The target is the pyridoxamine 5'-phosphate oxidase N-terminal domain-containing protein from a Patescibacteria bacterium.

Target sequence: MNLSKQQQDTILRASSKALATYSDIHGLNVVPVSTINMVNHHVVLCNYFMNKTHENIVHDHHVALACWSDGCGIQMKGTAQYHESGDLFEHMREGVARIHPERTLRGIIVITVDHIFDISLPNGV

Starting minibinder: NQEEEFASSSEEKEEYIAAAAQLQVRVMQFAKNGNKEYAEEKLEEIIKDMPNPGQAKEIRELFESMMKQFQQ

The two are predicted to dock like this:
């Protein structure tokens, strides 16, 4: 789905982000996410150290991503594809090599958002 | 485009993982800010509407586990 500018800004600027995944092998797994990228209305995450999350996604593509900052937040439900090669992966790998040369990009998680919900407090203040 | 229709277990799974993500970024934030009672209210709102009671119980257990780790 197409994300509004406000939705994208909320995602990119959120101080707290978590990705939740599930499979019959590992069960529920929730991990913090520090860096989010937006590419053509897809949410793109970098896998540096994930193991259970990666394996969950391979076995079950359903994911949830939540973002929260000071009374404002969104909940996203969608499906994820995991890539270890291809044009987008190589683009992300080149960016990571410049910014974090000490890290190896193991793969990327490309999330197609199916539903988005505003979870903000009524007044935010 | 129409949203894909999912089986009952698929819908339950989607709510389960959504609850877990919200728990970590929103509910726990209230607890970390010293507002434990409010965090518990928000937890109950999330799990009250979950279609699978067993998964709702697991989300509550996850909250308790996170609270114990937070105290350390």
């Amino acid at each position: 789905m197409n994300l509004s500018k406000q939705q994208q800004d909320t995602i990119l600027r959120a101080s707290s982000k978590a990705l939740a995944t599930y499979s019959d092998i590992h069960g529920l797994n929730v991990v913090p996410v520090s860096t989010i990228n937006m590419v053509n209305h897809h949410v793109v995450l970098c896998n540096y150290f994930m193991n259970k999350t990666h394996e969950n996604i391979v076995h079950d593509h359903h994911v949830a991503l939540a973002c929260w900052s000071d009374g404002c937040g969104i909940q996203m439900k969608g499906t994820a594809q995991y890539h270890e090669s291809g044009d987008l992966f190589e683009h992300m790998r080149e960016g990571v090599a410049r910014i974090h040369p000490e890290r190896t990009l193991r793969g990327i998680i490309v999330i197609t958002v199916d539903h988005i919900f505003d979870i903000s407090l009524p007044n935010g203040v | 485009n129409q949203e894909e229709e999912f089986a009952s277990s698929s819908e339950e799974k989607e709510e389960y993982i959504a609850a877990a993500a919200q728990l970590q970024v929103r509910v726990m934030q209230f607890a970390k800010n010293g507002n434990k009672e409010y965090a518990e209210e928000k937890l109950e709102e999330i799990i009250k509407d979950m279609p699978n009671p067993g998964q709702a119980k697991e989300i509550r257990e996850l909250f308790e586990s996170m609270m114990k780790q937070f105290q350390q």

None of these binders has been made or assayed; every structure and binding effect is a computed prediction.

The first trial is Val25Asn, in the binder's first helix, where the valine lies against target Ser16, Lys17, Ala18, Ala66 and Trp68. Carrying it, the binder is predicted to be much weaker than the starting design, our initial baseline. The variant has no reliable placement on the target. Asparagine is close to valine in size, so the likely cost is burying an amide on a largely nonpolar patch.

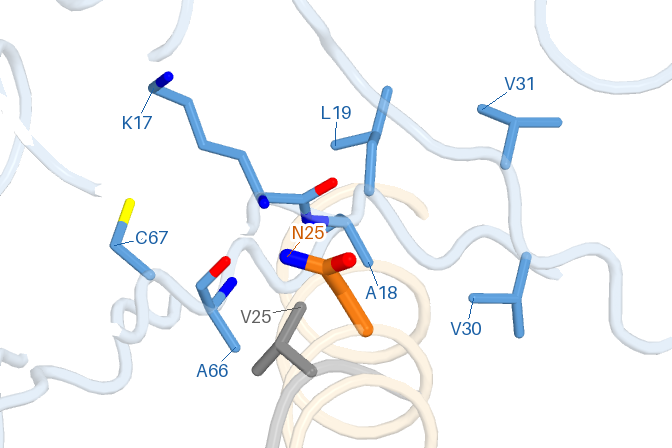
Val25Asn laid onto the baseline pose, with the old side chain gray, the new one orange, and target residues including Lys17, Ala18 and Ala66 blue. Each close-up shows one of several predicted models, with close polar atoms joined by dashes; only those that persist from model to model count as bonds in the text.

Leu62Gln changes a third-helix leucine that only grazes target Leu28. Swapped into the baseline, it severely impairs predicted binding, and the binder finds no definite position. So slight a contact hardly explains this; perhaps the leucine helps hold the binder's helices together.

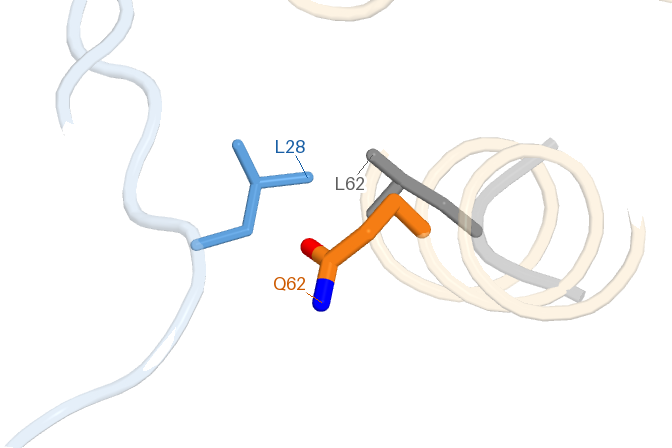
Binder Leu62Gln beside target Leu28.

Glu15Leu replaces a first-helix glutamate that forms a salt bridge with target Lys77. When it is introduced, modelled binding declines sharply. The new contacts are uncertain, but leucine cannot pair with a lysine's charge, which suggests that the salt bridge matters.

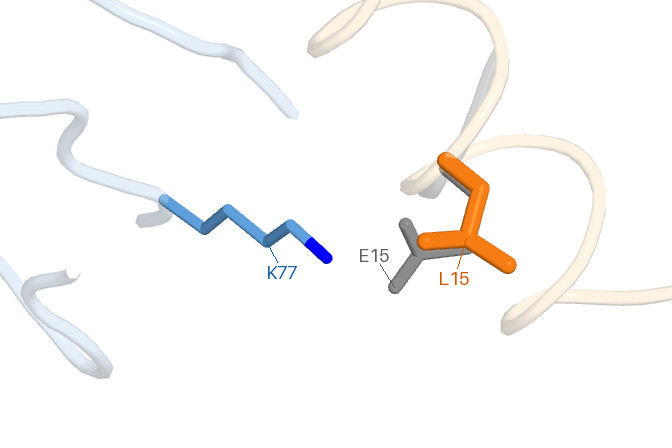
Binder Glu15Leu beside target Lys77.

Ala20Val/Phe30Trp enlarges two first-helix residues: the alanine rests on target Leu28, and the phenylalanine on target Trp68 and Leu121. The variant's predicted affinity sinks far below the baseline, with no trustworthy bound structure. Either larger side chain could crowd the interface, and the trial cannot separate them.

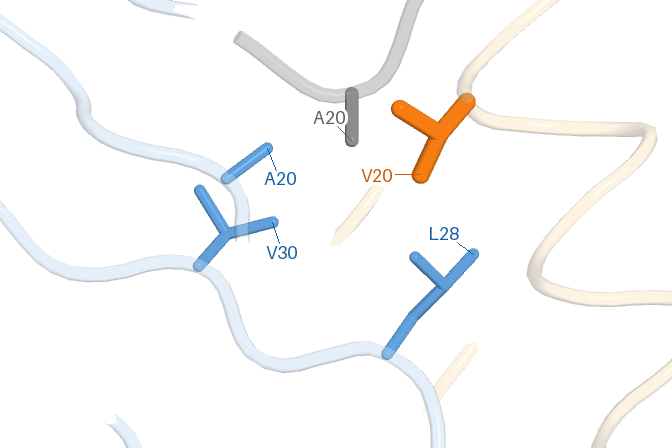
Binder Ala20Val with target Ala20, Leu28 and Val30.

Next is Phe6Lys/Ala18Gly/Tyr38Met/Ile59Arg. Binder Ala18 sits against target Gln75 and Lys77, its backbone hydrogen bonding to Gln75. Binder Tyr38 and Ile59 brush target Leu121 and Leu28 respectively, while Phe6 has no lasting contact. Modelling suggests that the binder loses a great deal of affinity, and its placement becomes unclear. Glycine may loosen the first helix, or arginine may disturb the packing of the third, but no single substitution can be blamed.

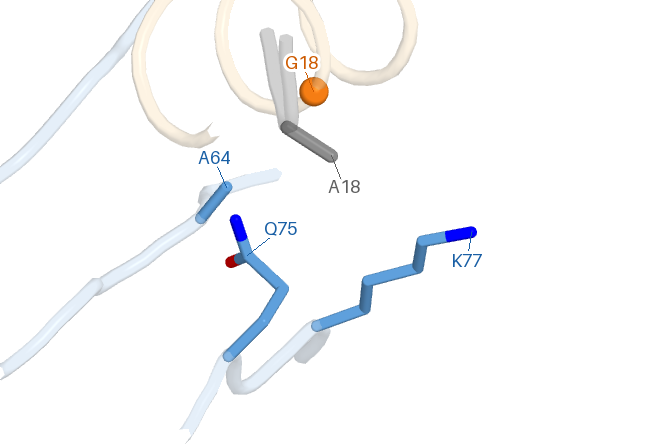
Binder Ala18Gly laid onto the baseline pose, with target Ala64, Gln75 and Lys77.

Ile17Val/Ala18Ile/Ala20Phe/Tyr38Val revisits the binder residues facing target Gln75, Lys77, Leu28 and Leu121, and adds Ile17, which nestles among target Ala20, Thr21, His62, Val63 and Ala64. The combination is worth a look because it is predicted to impair binding badly. No dependable complex emerges. Bulky replacements for the alanines could hold the helix off the target, while valine would fill less of the isoleucine's space.

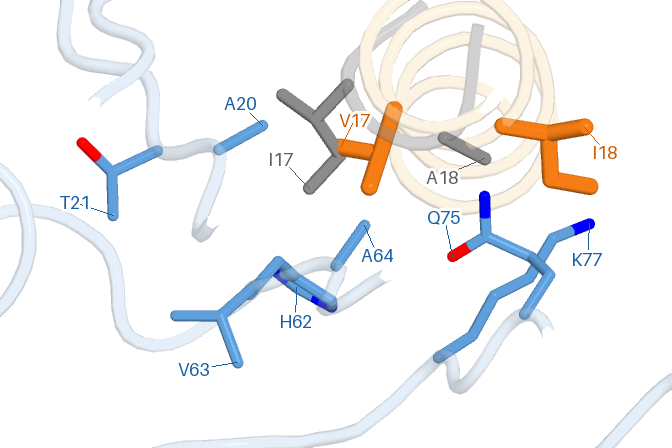
Binder Ile17Val/Ala18Ile laid onto the baseline pose, near target His62, Ala64, Gln75 and Lys77.

Lys13Gln/Arg26Gln removes two positive charges from the first helix. The lysine leans on target Tyr22 and Asp60 and forms a salt bridge with the latter; the arginine lies along target Trp68 and Ile119. With both substitutions, the binder is expected to be far weaker than the baseline. Its contacts cannot be read reliably, though the missing charge opposite Asp60 is a plausible cause.

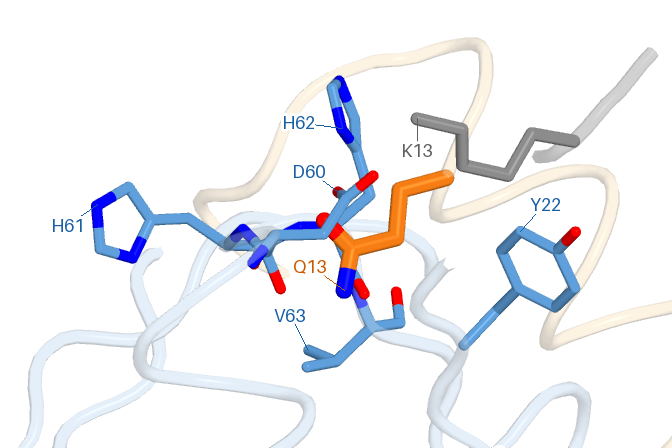
Binder Lys13Gln laid onto the baseline pose, near target Tyr22, Asp60 and His62.

Val25Trp returns to the valine seated between target Ala18, Ala66 and Trp68. Placed in the baseline, it greatly weakens computed binding and leaves the binder without a clear seat. Tryptophan is hydrophobic but probably much too large. Taken with the asparagine result, this suggests a site that selects for both size and nonpolar character.

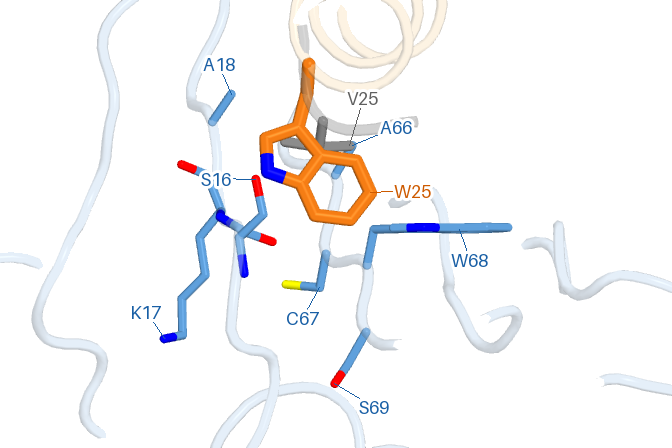
Binder Val25Trp laid onto the baseline pose, among target Ser16, Ala18, Ala66 and Trp68.

Glu15Ile again replaces the partner of target Lys77. Once it is introduced, predicted binding falls steeply, and the bound arrangement is unresolved. Isoleucine is less comfortable in a helix than leucine, but since both fare badly, the lost salt bridge is the simpler explanation.

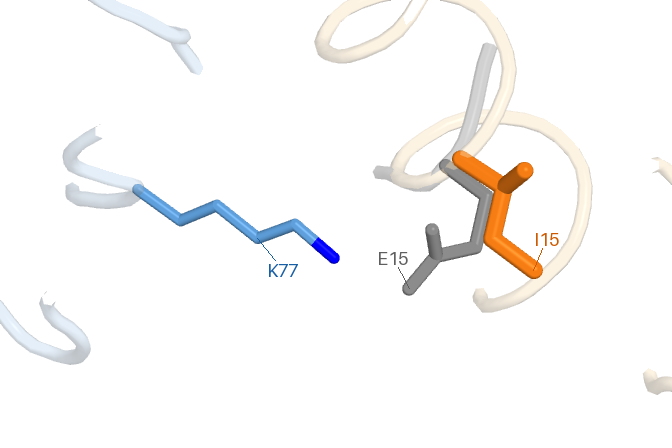
Binder Glu15Ile beside target Lys77.

Gln55Met alters a third-helix residue with no persistent target contact. The variant's predicted affinity rises above the baseline, and it becomes the new baseline. Met55 makes no steady contact either, although binder Arg26 gains a hydrogen bond to the backbone of target Ile119. The effect may be indirect, through the binder's own packing; the contacts do not settle it.

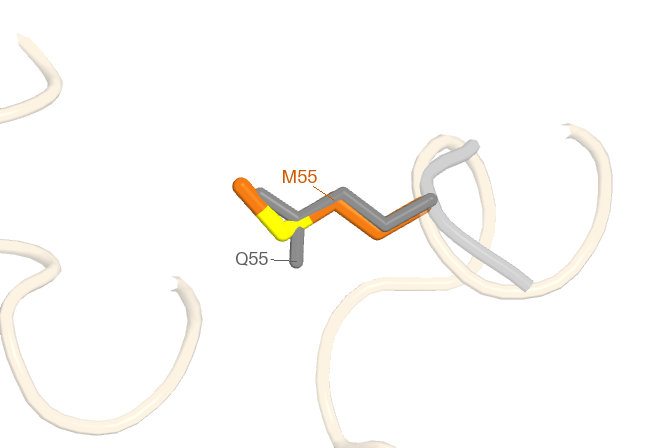
Binder Gln55Met, with no target residue near enough to draw.

Ile17Val now comes alone. In this baseline the isoleucine touches target Ala20, Thr21, Tyr22, His62, Val63 and Ala64. Modelling suggests a large loss of affinity, with no convincing bound position. Valine is only a methylene smaller, so this patch on the target's strands appears to need the isoleucine's full reach.

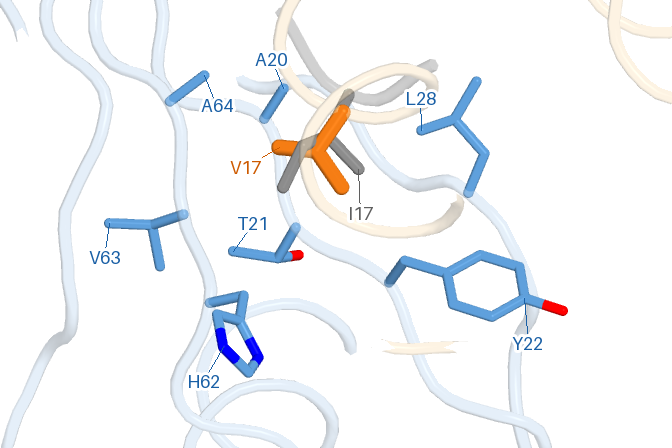
Binder Ile17Val among target Ala20, Tyr22, His62 and Ala64.

Lys13Ile replaces the lysine that lies on target Tyr22 and pairs with target Asp60. It deserves attention because, by itself, it strongly impairs predicted binding. The structure is too uncertain to interpret, but a short, branched hydrocarbon probably cannot stand in for a flexible chain that runs past the ring and delivers a charge to the aspartate.

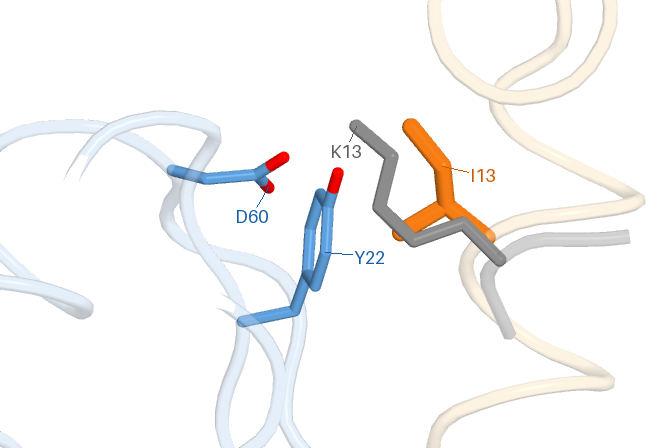
Binder Lys13Ile with target Tyr22 and Asp60.

Ser10Asp/Ile17Val changes a serine that skims target His62, along with the isoleucine seated against target Ala20, His62 and Ala64. Carrying the pair, the binder is predicted to be much weaker than the baseline and cannot be placed with confidence. Ile17Val does as much alone, so we learn only that the aspartate does not rescue it.

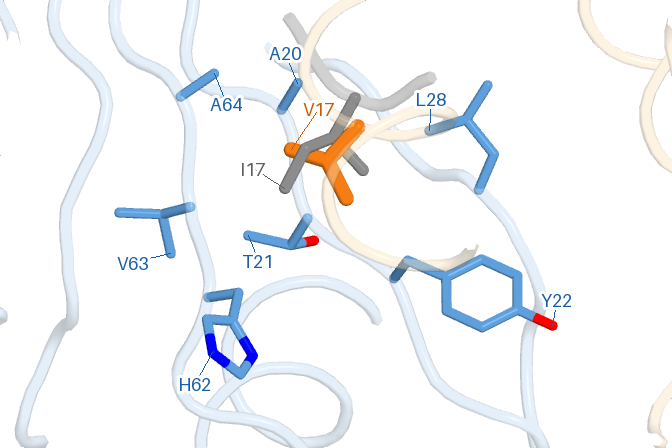
Binder Ile17Val with target Thr21, Tyr22, His62 and Val63.

Ser10Asp/Val25Leu combines the same substitution near target His62 with a longer side chain at the valine facing target Ala66 and Trp68. Swapped into the baseline, the pair sharply reduces modelled binding, again without a well-defined complex. Leucine branches farther from the backbone and may fit the valine's site poorly, though the aspartate could contribute.

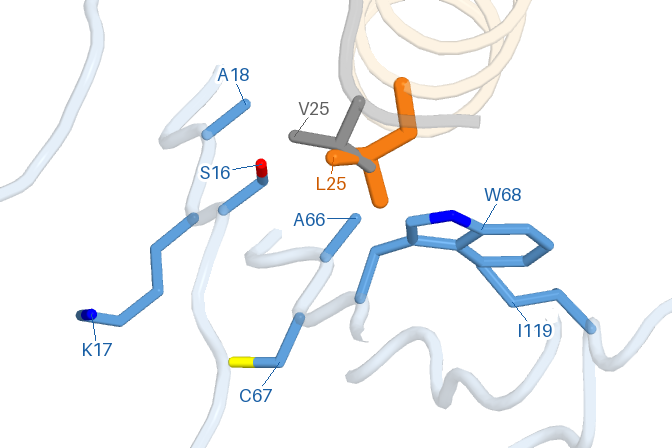
Binder Val25Leu among target Ser16, Ala18, Ala66 and Trp68.

In Glu3Asn/Glu15Gln/Val25Ile/Arg26Met, binder Glu3 starts with no regular contact, Glu15 pairs with target Lys77, and Val25 occupies the patch beside target Ala66. Binder Arg26 lies on target Trp68 and Ile119, hydrogen bonding to the latter's backbone. When these substitutions are introduced, predicted binding declines greatly. Ile25 keeps the valine's partners and Asn3 stays free, but Gln15 scarcely reaches Lys77 and Met26 loses steady contact. The losses at positions 15 and 26 are the likeliest causes, although neither is isolated.

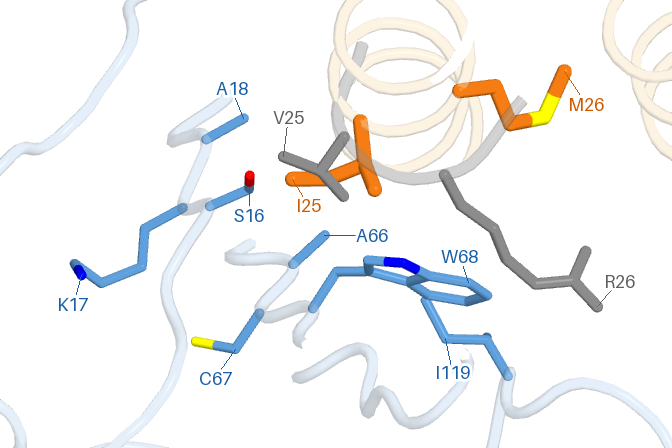
Binder Val25Ile/Arg26Met with target Ala18, Ala66, Trp68 and Ile119.

Glu3Tyr/Gln22Arg/Gln24Leu/Arg26Tyr also lies wholly in the first helix. Binder Glu3 has no stable partner, Gln22 touches target Ile119, Gln24 rests on target Ala18 and Val30, and Arg26 engages target Trp68 and Ile119. The variant's computed affinity climbs above the baseline, and all four substitutions are carried forward with Met55.

Binder Arg22 keeps Ile119 and adds packing and a hydrogen bond with target Gln75. Leu24 retains the glutamine's partners and extends to target Val31 and Pro32, a nonpolar surface that should suit leucine better than an amide. Tyr26 keeps only Trp68, and Tyr3 makes no lasting contact. Elsewhere, binder Met66 meets target Val30, while binder Lys13 and Ile17 stop packing against target Asp60 and Thr21 respectively, though the salt bridge survives. The gains at 22 and 24 plausibly outweigh the losses, but the credit belongs to the set.

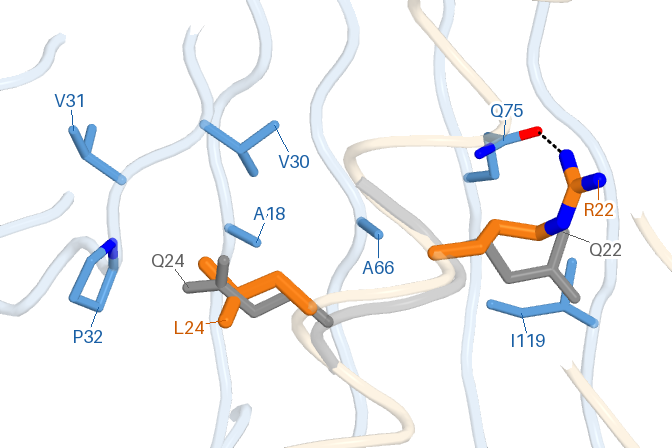
Binder Gln22Arg/Gln24Leu with target Val30, Val31, Pro32, Gln75 and Ile119.

Tyr38Phe/Glu41Arg moves to the second helix, where the tyrosine just brushes target Leu121 and the glutamate has no consistent contact. Modelling suggests that the binder gains a great deal of affinity, and the pair joins the baseline. Phe38 now packs against target Trp68 and Leu121, while Arg41 finds no steady partner. In the first helix, binder Met28 gains contact with target Ser16, and binder Gln29 hydrogen bonds to target Trp68 and the backbone of target Asp70. Losing the hydroxyl may let the ring settle onto a hydrophobic surface and draw this end of the binder closer, though an indirect contribution from the charge reversal remains possible.

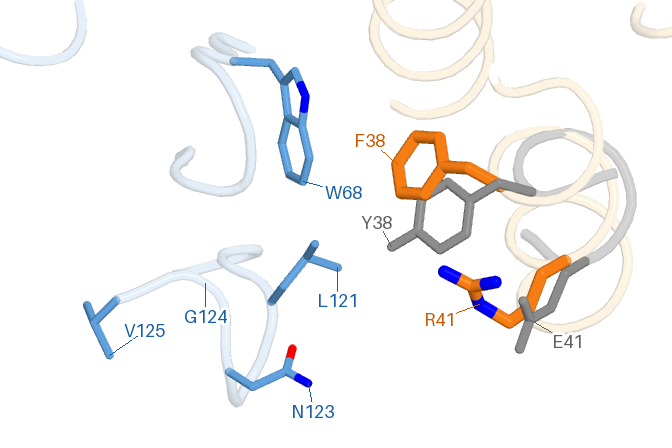
Binder Tyr38Phe/Glu41Arg near target Trp68, Leu121 and Val125.

Glu15Asn/Val25Leu changes the salt-bridge partner of target Lys77 and the valine beside target Ala66 and Trp68. The pair is instructive because it heavily impairs predicted binding. Asn15 still hydrogen bonds to Lys77, but without a charge. Leu25 keeps the valine's contacts and adds target Cys67, yet binder Met28 leaves target Pro32, and binder Gln29 loses both its packing on Trp68 and its bond to the backbone of target Asp70. The leucine may prop the helix away from the surface, and the missing salt bridge probably adds to the cost.

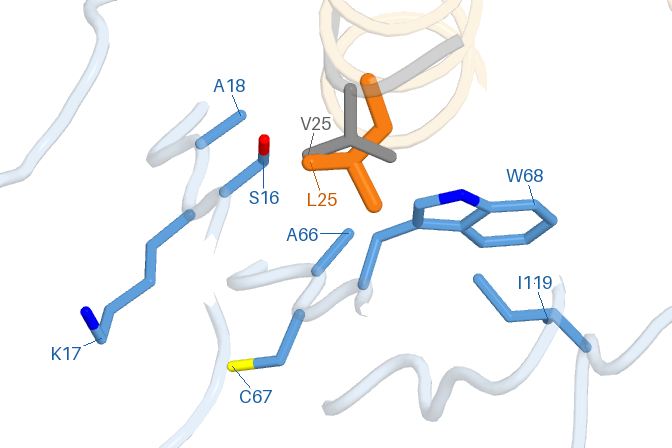
Binder Val25Leu with target Ala18, Ala66, Cys67 and Trp68.

The best design overall therefore carries Glu3Tyr/Gln22Arg/Gln24Leu/Arg26Tyr/Tyr38Phe/Glu41Arg/Gln55Met. It is predicted to bind far better than the starting design, and its interface is modelled with confidence.

Final sequence: NQYEEFASSSEEKEEYIAAAARLLVYVMQFAKNGNKEFAERKLEEIIKDMPNPGMAKEIRELFESMMKQFQQ

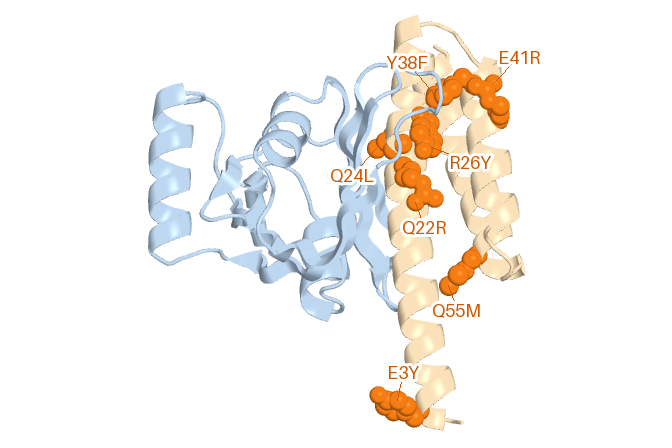
The whole final complex, with the target pale blue, the binder pale orange, and side chains that differ from the start as orange spheres.

The predictions favor a binder that lays its first helix across the target's strands with closely fitted hydrophobic side chains: isoleucine at 17, against target Ala20, His62 and Ala64, and valine at 25, against target Ala18, Ala66 and Trp68. They also favor complementary charges, with lysine at 13 for target Asp60 and glutamate at 15 for target Lys77. The binder's alanines at 18, 20 and 21 probably allow a close approach, although the first two are varied only in combinations and the third is untested.

Around that core, on the evidence of grouped substitutions, the predictions favor arginine at 22 reaching target Gln75, leucine at 24 on target Val30 through Pro32, and phenylalanine at 38 on target Trp68 and Leu121. Binder Tyr26 adds packing on Trp68, and binder Gln29 supplies hydrogen bonds to target Trp68 and Asp70. In the third helix, leucine at 62 and methionine at 55 are preferred to glutamine despite little or no target contact. The changes the models argue against are removing the charge at 13 or 15, shortening the side chain at 17, and making position 25 either polar or bulky.